# Side-chain replacements in a minibinder against acylphosphatase

The starting design is an 87-residue minibinder that rests two helices and their connecting loop against an acylphosphatase from the candidate division Zixibacteria. All structures and binding effects described here are computed, and none has been measured.

Target sequence: MAGRKGLHIVVWGVVQGVGFRWFVWRTANRFDLKGYVRNRFDGGVETYAEGDESALQEFLEEIRIGPRSAHISRVDINWVEYNGKYTEFRIEP

Starting binder: MPRTRAELEAGLRPFAEEAYRLYQRNLEEARREEREEGRPQDELIVATLRGDFDQNIERFVRQVMGITDPAEIEAYIEQYRREYLGV

This is the structural model for those sequences.
Amino acid sequence: MAGRKGLHIVVWGVVQGVGFRWFVWRTANRFDLKGYVRNRFDGGVETYAEGDESALQEFLEEIRIGPRSAHISRVDINWVEYNGKYTEFRIEP
Amino acid sequence: MPRTRAELEAGLRPFAEEAYRLYQRNLEEARREEREEGRPQDELIVATLRGDFDQNIERFVRQVMGITDPAEIEAYIEQYRREYLGV
């Protein structure tokens, strides 16, 4: 039976100012995932997505690629239990 | 000889022009993808990419010009956002 999970990802590199948050938002909605994406003060981009585990795996693969203008040097991944408190995927400021 | 504020500030304009070209390219790409999928998210696209532009200006002002005063940084962001993005 489909397992719902949460996935917390932080990407590092040339990742802010390059359309990454919009890329993540669009990708999450394409896979029907809920959660958020935000720029971190330390220069990373952070996203939490929750939903179907196989959709999350596809989401992760897309995040590892990133938008055309990004250059990703590091990806921190943490699989967590499904939270269930998000009703949409949001871009946070 | 150390560079003056005016010399450092002169570098901001060509950097801002590159940041604006990036903004325009990402905006056009995002709008094209939205039309193909029929999801009208233009307000979100524009707001997000404006934020990217602002942040690119901030990074140059902070890292290249060496300015750390938040009010001064915000003044540069507001000036260049208004000039290039019209807001």

The binder's Ala30, Ile45 and Thr48 pack against Trp22 on a target helix, while its Gln41 and Leu44 meet target Trp25. Binder Glu33 and Glu37 pair with target Arg26. Further along the second helix, binder Asp52, Gln55 and Asn56 hydrogen-bond to the target loop running from Gln16 to Gly19.

Each variant is built on the baseline, the best design up to that point, and compared with it. Replacements are always in the binder.

## 1. Positions 41 and 48

This variant changes glutamine 41 to asparagine and threonine 48 to isoleucine. Gln41 packs against target Trp25, and Thr48 against target Trp22 and Ile91. Predicted binding is essentially unchanged, so the baseline stays. Ile48 keeps the threonine's partners, suggesting that a similarly branched side chain fits, while the shorter Asn41 only grazes the tryptophans.

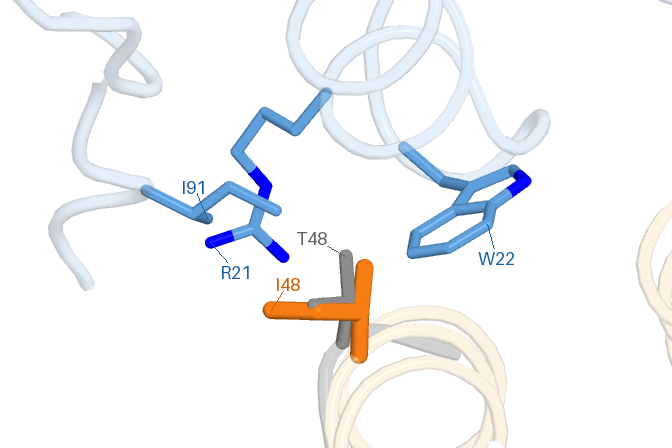
Threonine 48 to isoleucine near target Arg21, Trp22 and Ile91, with the old side chain gray, the new one orange and target residues blue. Dashes in these pictures mark polar contacts in a single prediction; only those that persist from model to model count as bonds in the text.

## 2. Positions 33 and 55

The replacements are glutamate 33 to glycine and glutamine 55 to arginine. Glu33 forms a salt bridge with target Arg26, and Gln55 hydrogen-bonds to target Gln16 and Asn39. The pair is predicted to impair binding severely and is dropped. No reliable binding mode emerges. Glycine removes a charge pair and may loosen the helix, while arginine may be repelled by target Arg21.

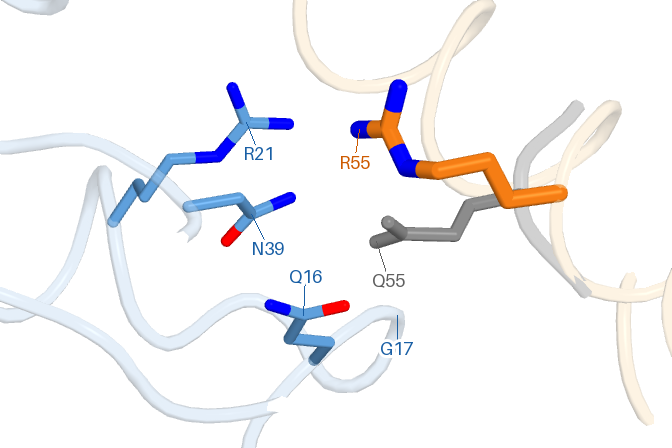
Glutamine 55 to arginine, with target Gln16, Gly17, Arg21 and Asn39.

## 3. Positions 48 and 56

Here the changes are threonine 48 to phenylalanine and asparagine 56 to histidine. Thr48 lies against target Trp22 and Ile91, and Asn56 bonds to the backbone of target Gly17. A large predicted loss leaves the baseline in place. The binder's placement becomes uncertain, possibly because either ring crowds a site occupied by a smaller side chain.

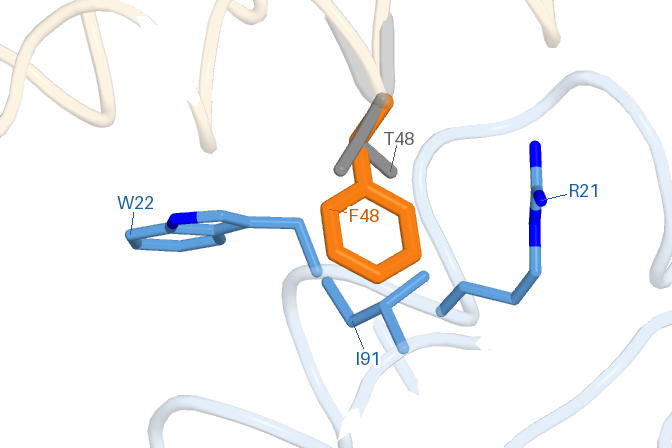
Threonine 48 to phenylalanine, overlaid on the baseline pose beside target Arg21, Trp22 and Ile91.

## 4. Positions 41 and 52

This variant combines glutamine 41 to leucine with aspartate 52 to glycine. Gln41 touches target Trp25, while Asp52 packs on target Gly17, bonds to the Gly19 backbone and pairs with Arg21. The modelled interface deteriorates sharply, and neither change is kept. The complex has no dependable arrangement. Losing the aspartate is the likelier cause, since glycine can replace none of its side-chain interactions.

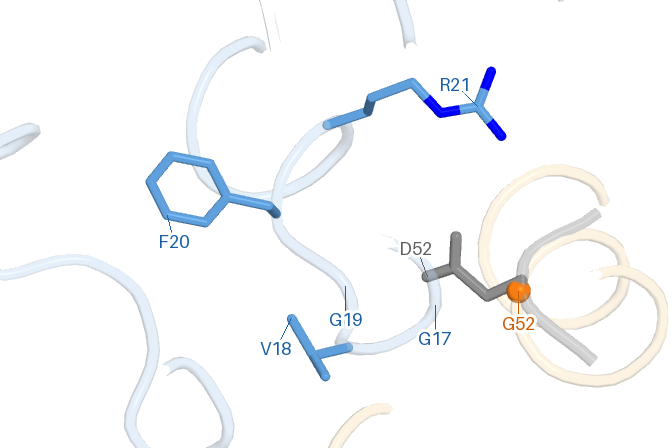
Aspartate 52 to glycine, beside target residues Gly17 through Arg21.

## 5. Positions 42 and 44

The changes are aspartate 42 to proline and leucine 44 to phenylalanine. Asp42, in the loop, has no stable target contact, and Leu44 packs against target Trp25 and Ile91. The pair is predicted to improve binding and enters the baseline. Phe44 keeps both partners, and binder Pro42 and Ile45 now meet Trp25 as Gln41 withdraws. Binder Glu29 also gains a salt bridge with target Arg26. The two new rings plausibly give the tryptophan a better nonpolar surface to rest on.

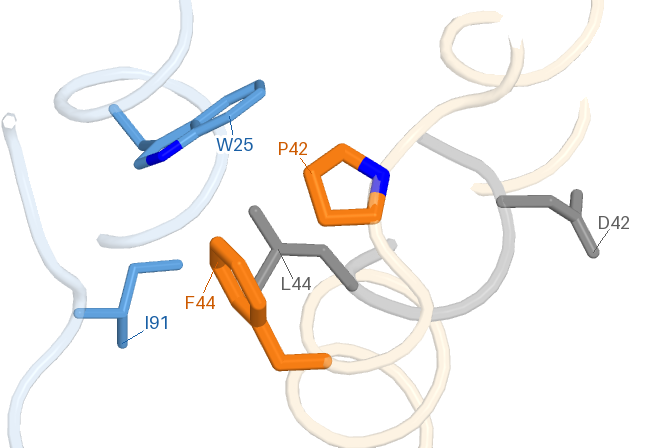
Leucine 44 to phenylalanine and aspartate 42 to proline, with target Trp25 and Ile91.

## 6. Positions 26 and 42

This variant changes asparagine 26 to leucine and returns proline 42 to aspartate. Asn26 rests on target Trp22, and Pro42 on target Trp25. The result is a predicted loss, so the baseline holds. Asp42 makes no lasting contact, Leu26 only brushes target Val18 and Gly19, and the Glu29 salt bridge disappears. This fits a useful role for proline, although the two effects are not separated.

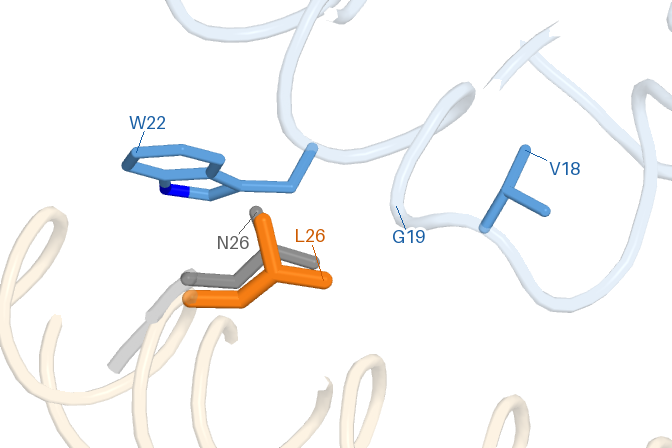
Asparagine 26 to leucine, with target Val18, Gly19 and Trp22.

## 7. Positions 49 and 59

The replacements are leucine 49 to arginine and arginine 59 to glutamate. The old residues make only glancing contact, with target Trp22 and Gln16 respectively. The pair is predicted to diminish binding greatly and is discarded. No trustworthy pose remains, and such light contacts do not explain why. A charge in place of leucine might disturb the binder's own packing.

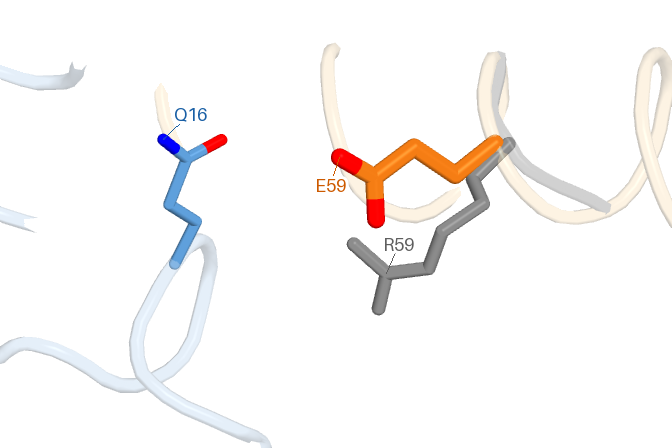
Arginine 59 to glutamate, overlaid on the baseline pose near target Gln16.

## 8. Positions 29 and 30

Here glutamate 29 to glutamine accompanies alanine 30 to tyrosine. Glu29 pairs with target Arg26, and Ala30 packs against target Trp22. The modelled interface deteriorates, and the baseline is retained. Both new residues touch Trp22, but neutral glutamine cannot form the salt bridge, and tyrosine may be too bulky for the alanine's place.

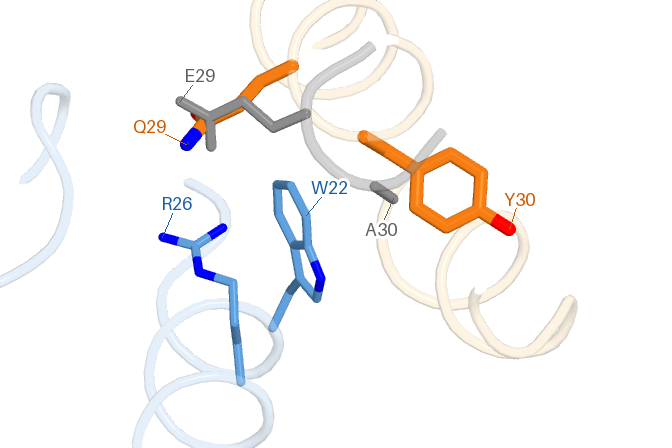
Glutamate 29 to glutamine and alanine 30 to tyrosine, with target Trp22 and Arg26.

## 9. Positions 34 and 55

This variant changes glutamate 34 to alanine and glutamine 55 to isoleucine. Glu34 has no persistent target contact, whereas Gln55 hydrogen-bonds to target Gln16 and Asn39. Together they are predicted to boost binding, and both carry forward. Ile55 packs against target Gln16 and Gly17, while Ala34 stays off the interface. Nonpolar packing may be worth more here than hydrogen bonds that compete with water.

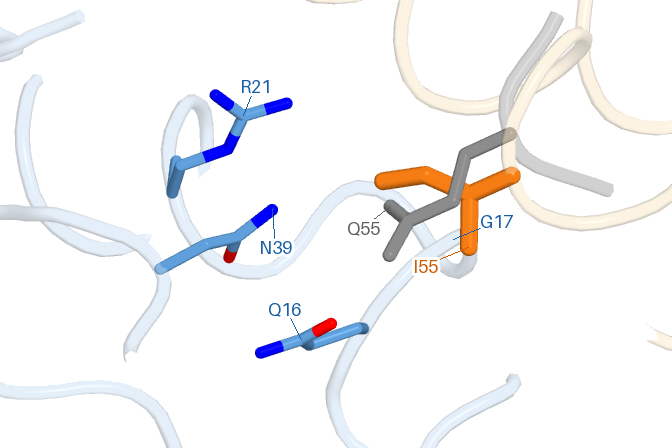
Glutamine 55 to isoleucine, with target Gln16, Gly17, Arg21 and Asn39.

## 10. Positions 33 and 44

The changes are glutamate 33 to valine and phenylalanine 44 to leucine. Glu33 pairs with target Arg26 and Arg30, and Phe44 covers target Trp25 and Ile91. The variant is predicted to impair binding and is set aside. Val33 touches target Trp22 but forms no salt bridges, and Leu44 only skims Ile91. Either the missing charge or the reduced packing could be responsible.

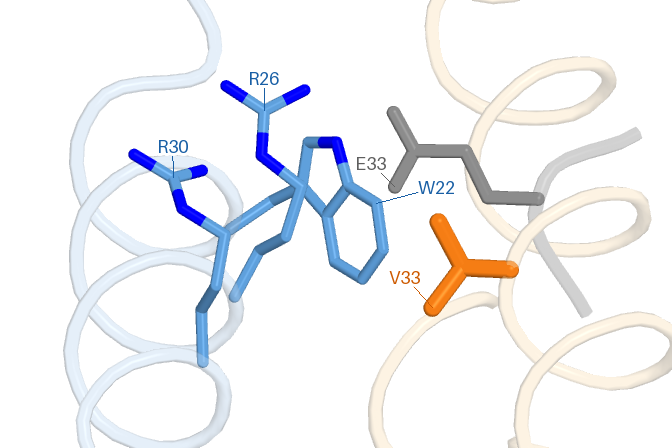
Glutamate 33 to valine, with target Trp22, Arg26 and Arg30.

## 11. Positions 29 and 30

This variant pairs glutamate 29 to arginine with alanine 30 to glutamine. Both old residues touch target Trp22, and Glu29 also pairs with target Arg26. The predicted loss is large, and the baseline stands. The binder has no well-defined placement. Arg29 would face a like charge, and Gln30 may crowd the tryptophan.

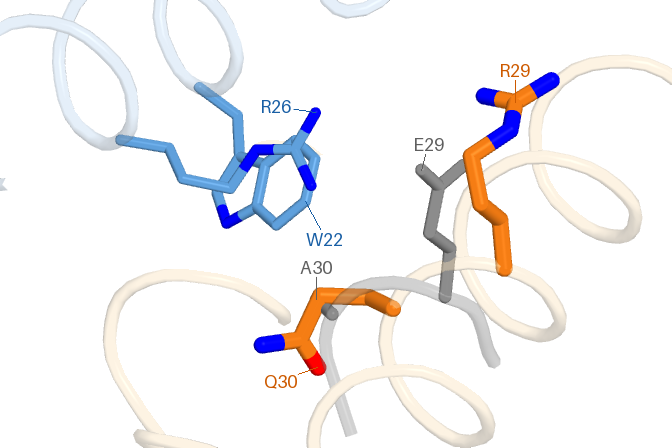
Glutamate 29 to arginine and alanine 30 to glutamine, with target Trp22 and Arg26.

## 12. Positions 52 and 59

The replacements are aspartate 52 to glutamate and arginine 59 to glutamine. Asp52 engages target Gly17, Gly19 and Arg21, and Arg59 now bonds to the backbone of target Gln16. The pair is predicted to diminish binding sharply and is not kept. Glu52 retains the salt bridge and bonds to the target backbone from Gly17 to Gly19, but Gln59 loses its hydrogen bond and binder Glu33 loses its pairing with target Arg30. The longer acid may shift the binder, or Arg59 may be missed.

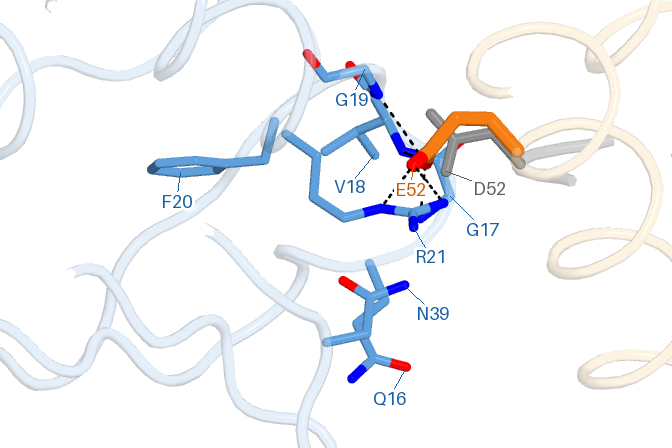
Aspartate 52 to glutamate, with target residues Gln16 through Arg21 and Asn39.

## 13. Positions 3 and 30

Here the changes are arginine 3 to glutamate and alanine 30 to glutamine. Arg3 makes no steady target contact, and Ala30 sits against target Trp22. The modelled interface deteriorates markedly, so both are dropped. Glu3 remains out of contact. Gln30 adds a hydrogen bond to Trp22, but binder Glu33 loses its salt bridge with target Arg30. Crowding at position 30 would fit this result and variants 8 and 11.

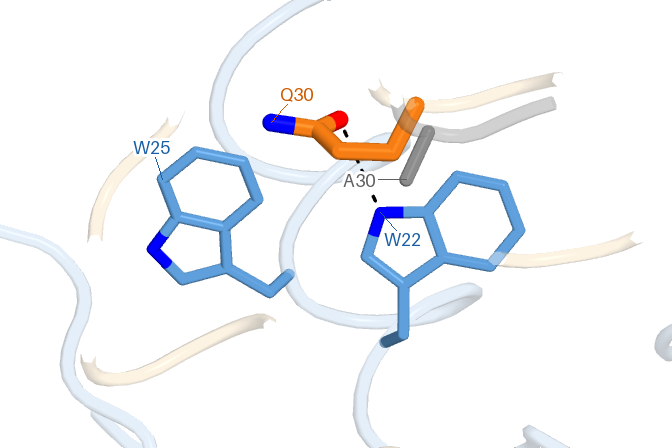
Alanine 30 to glutamine, with target Trp22 and Trp25.

## 14. Positions 15 and 51

This variant changes phenylalanine 15 to valine and glycine 51 to glutamate. Phe15 has no regular target contact, and Gly51 only grazes target Arg21. A predicted gain makes this the new baseline. Glu51 forms a salt bridge with Arg21, while Val15 stays clear of the target. The added charge pair and glutamate's greater preference for helices are plausible reasons, although binder Glu33 loses its link to target Arg30.

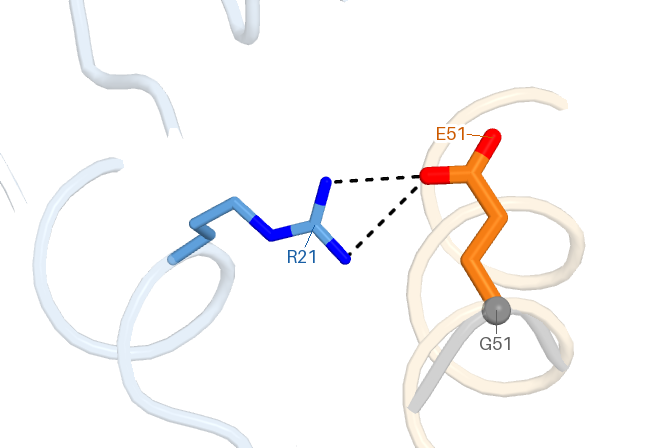
Glycine 51 to glutamate, with target Arg21.

## 15. Positions 3 and 18

The replacements are arginine 3 to phenylalanine and glutamate 18 to glutamine. Neither old residue touches the target consistently. Predicted binding holds about level, and the baseline is unchanged. The new residues also stay off the interface, which probably explains the lack of effect.

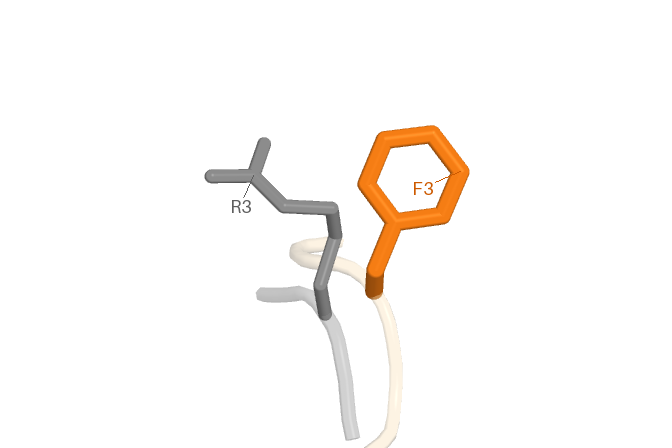
Arginine 3 to phenylalanine, with no target residue near enough to draw.

## 16. Positions 26 and 41

This variant combines asparagine 26 to leucine with glutamine 41 to leucine. Asn26 packs against target Trp22, and Gln41 has no stable contact in this baseline. The modelled interface improves, and both are adopted. Leu26 and binder Glu33 pack against Trp22, the Glu29 salt bridge is lost, and Leu41 stays out of contact. A more nonpolar surface around Trp22 may help. Both leucines appeared in earlier predicted losses, which suggests that their partner replacements or the surrounding sequence mattered there.

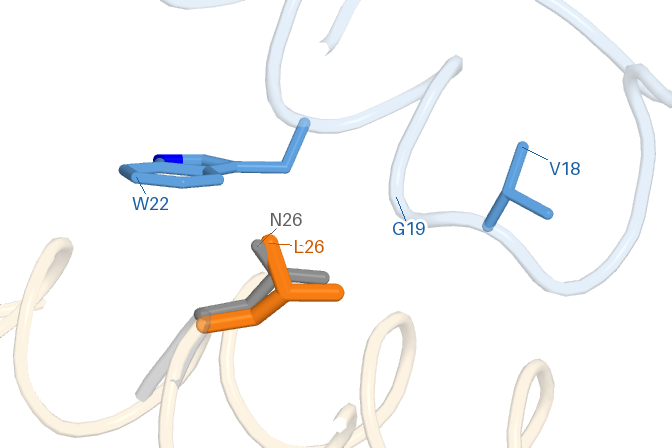
Asparagine 26 to leucine, with target Val18, Gly19 and Trp22.

## 17. Positions 30 and 48

The changes are alanine 30 to asparagine and threonine 48 to alanine. Ala30 touches target Trp22, and Thr48 packs against target Arg21 and Ile91. The pair is predicted to impair binding and is not adopted. Asn30 hydrogen-bonds to Trp22, but binder Glu33 stops packing against target Trp22 and Arg26. Ala48 still touches Ile91 and bonds to Arg21 through its backbone. Position 30 may again be overfilled, and position 48 underfilled.

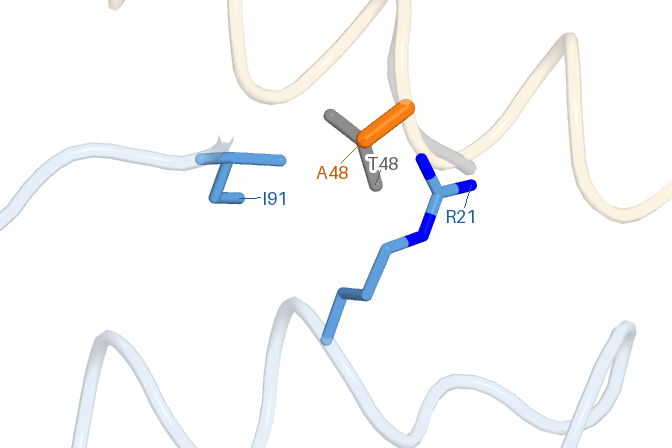
Threonine 48 to alanine, with target Arg21 and Ile91.

## The resulting design

Variant 16 is the best design overall, with a large predicted gain over the start and a confidently modelled interface. It carries Val15, Leu26, Ala34, Leu41, Pro42, Phe44, Glu51 and Ile55.

Final binder: MPRTRAELEAGLRPVAEEAYRLYQRLLEEARREAREEGRPLPEFIVATLREDFDINIERFVRQVMGITDPAEIEAYIEQYRREYLGV

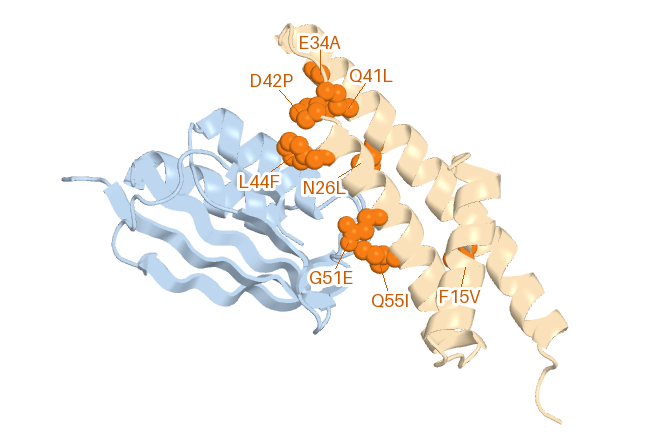
The final complex, with the target pale blue, the binder pale orange and side chains that differ from the start as orange spheres.

## What the target favors

Because replacements come in pairs, preferences at single positions remain inferences. The predictions favor nonpolar cover for the target's two tryptophans. Binder Leu26, Ala30 and Ile45 meet target Trp22, while Pro42, Phe44 and Ile45 meet target Trp25, with Phe44 also reaching Ile91. Position 30 appears to need a small side chain, and position 48 a mid-sized branched one such as threonine or isoleucine.

Acidic residues are favored opposite the target's arginines: binder Glu33 for Arg26, and Glu51 and Asp52 for Arg21. Along the target's Gln16 to Gly19 loop, the favored design combines packing by Ile55 with hydrogen bonds from Asp52, Asn56 and Arg59 to the target backbone.

The predictions argue against enlarging binder position 30, placing rings at 48 or 56, introducing arginine at 29, 49 or 55, and replacing Glu33, Asp52 or Arg59. Extra hydrogen bonds do not by themselves bring a predicted gain, so side-chain size and charge appear to be the better guides.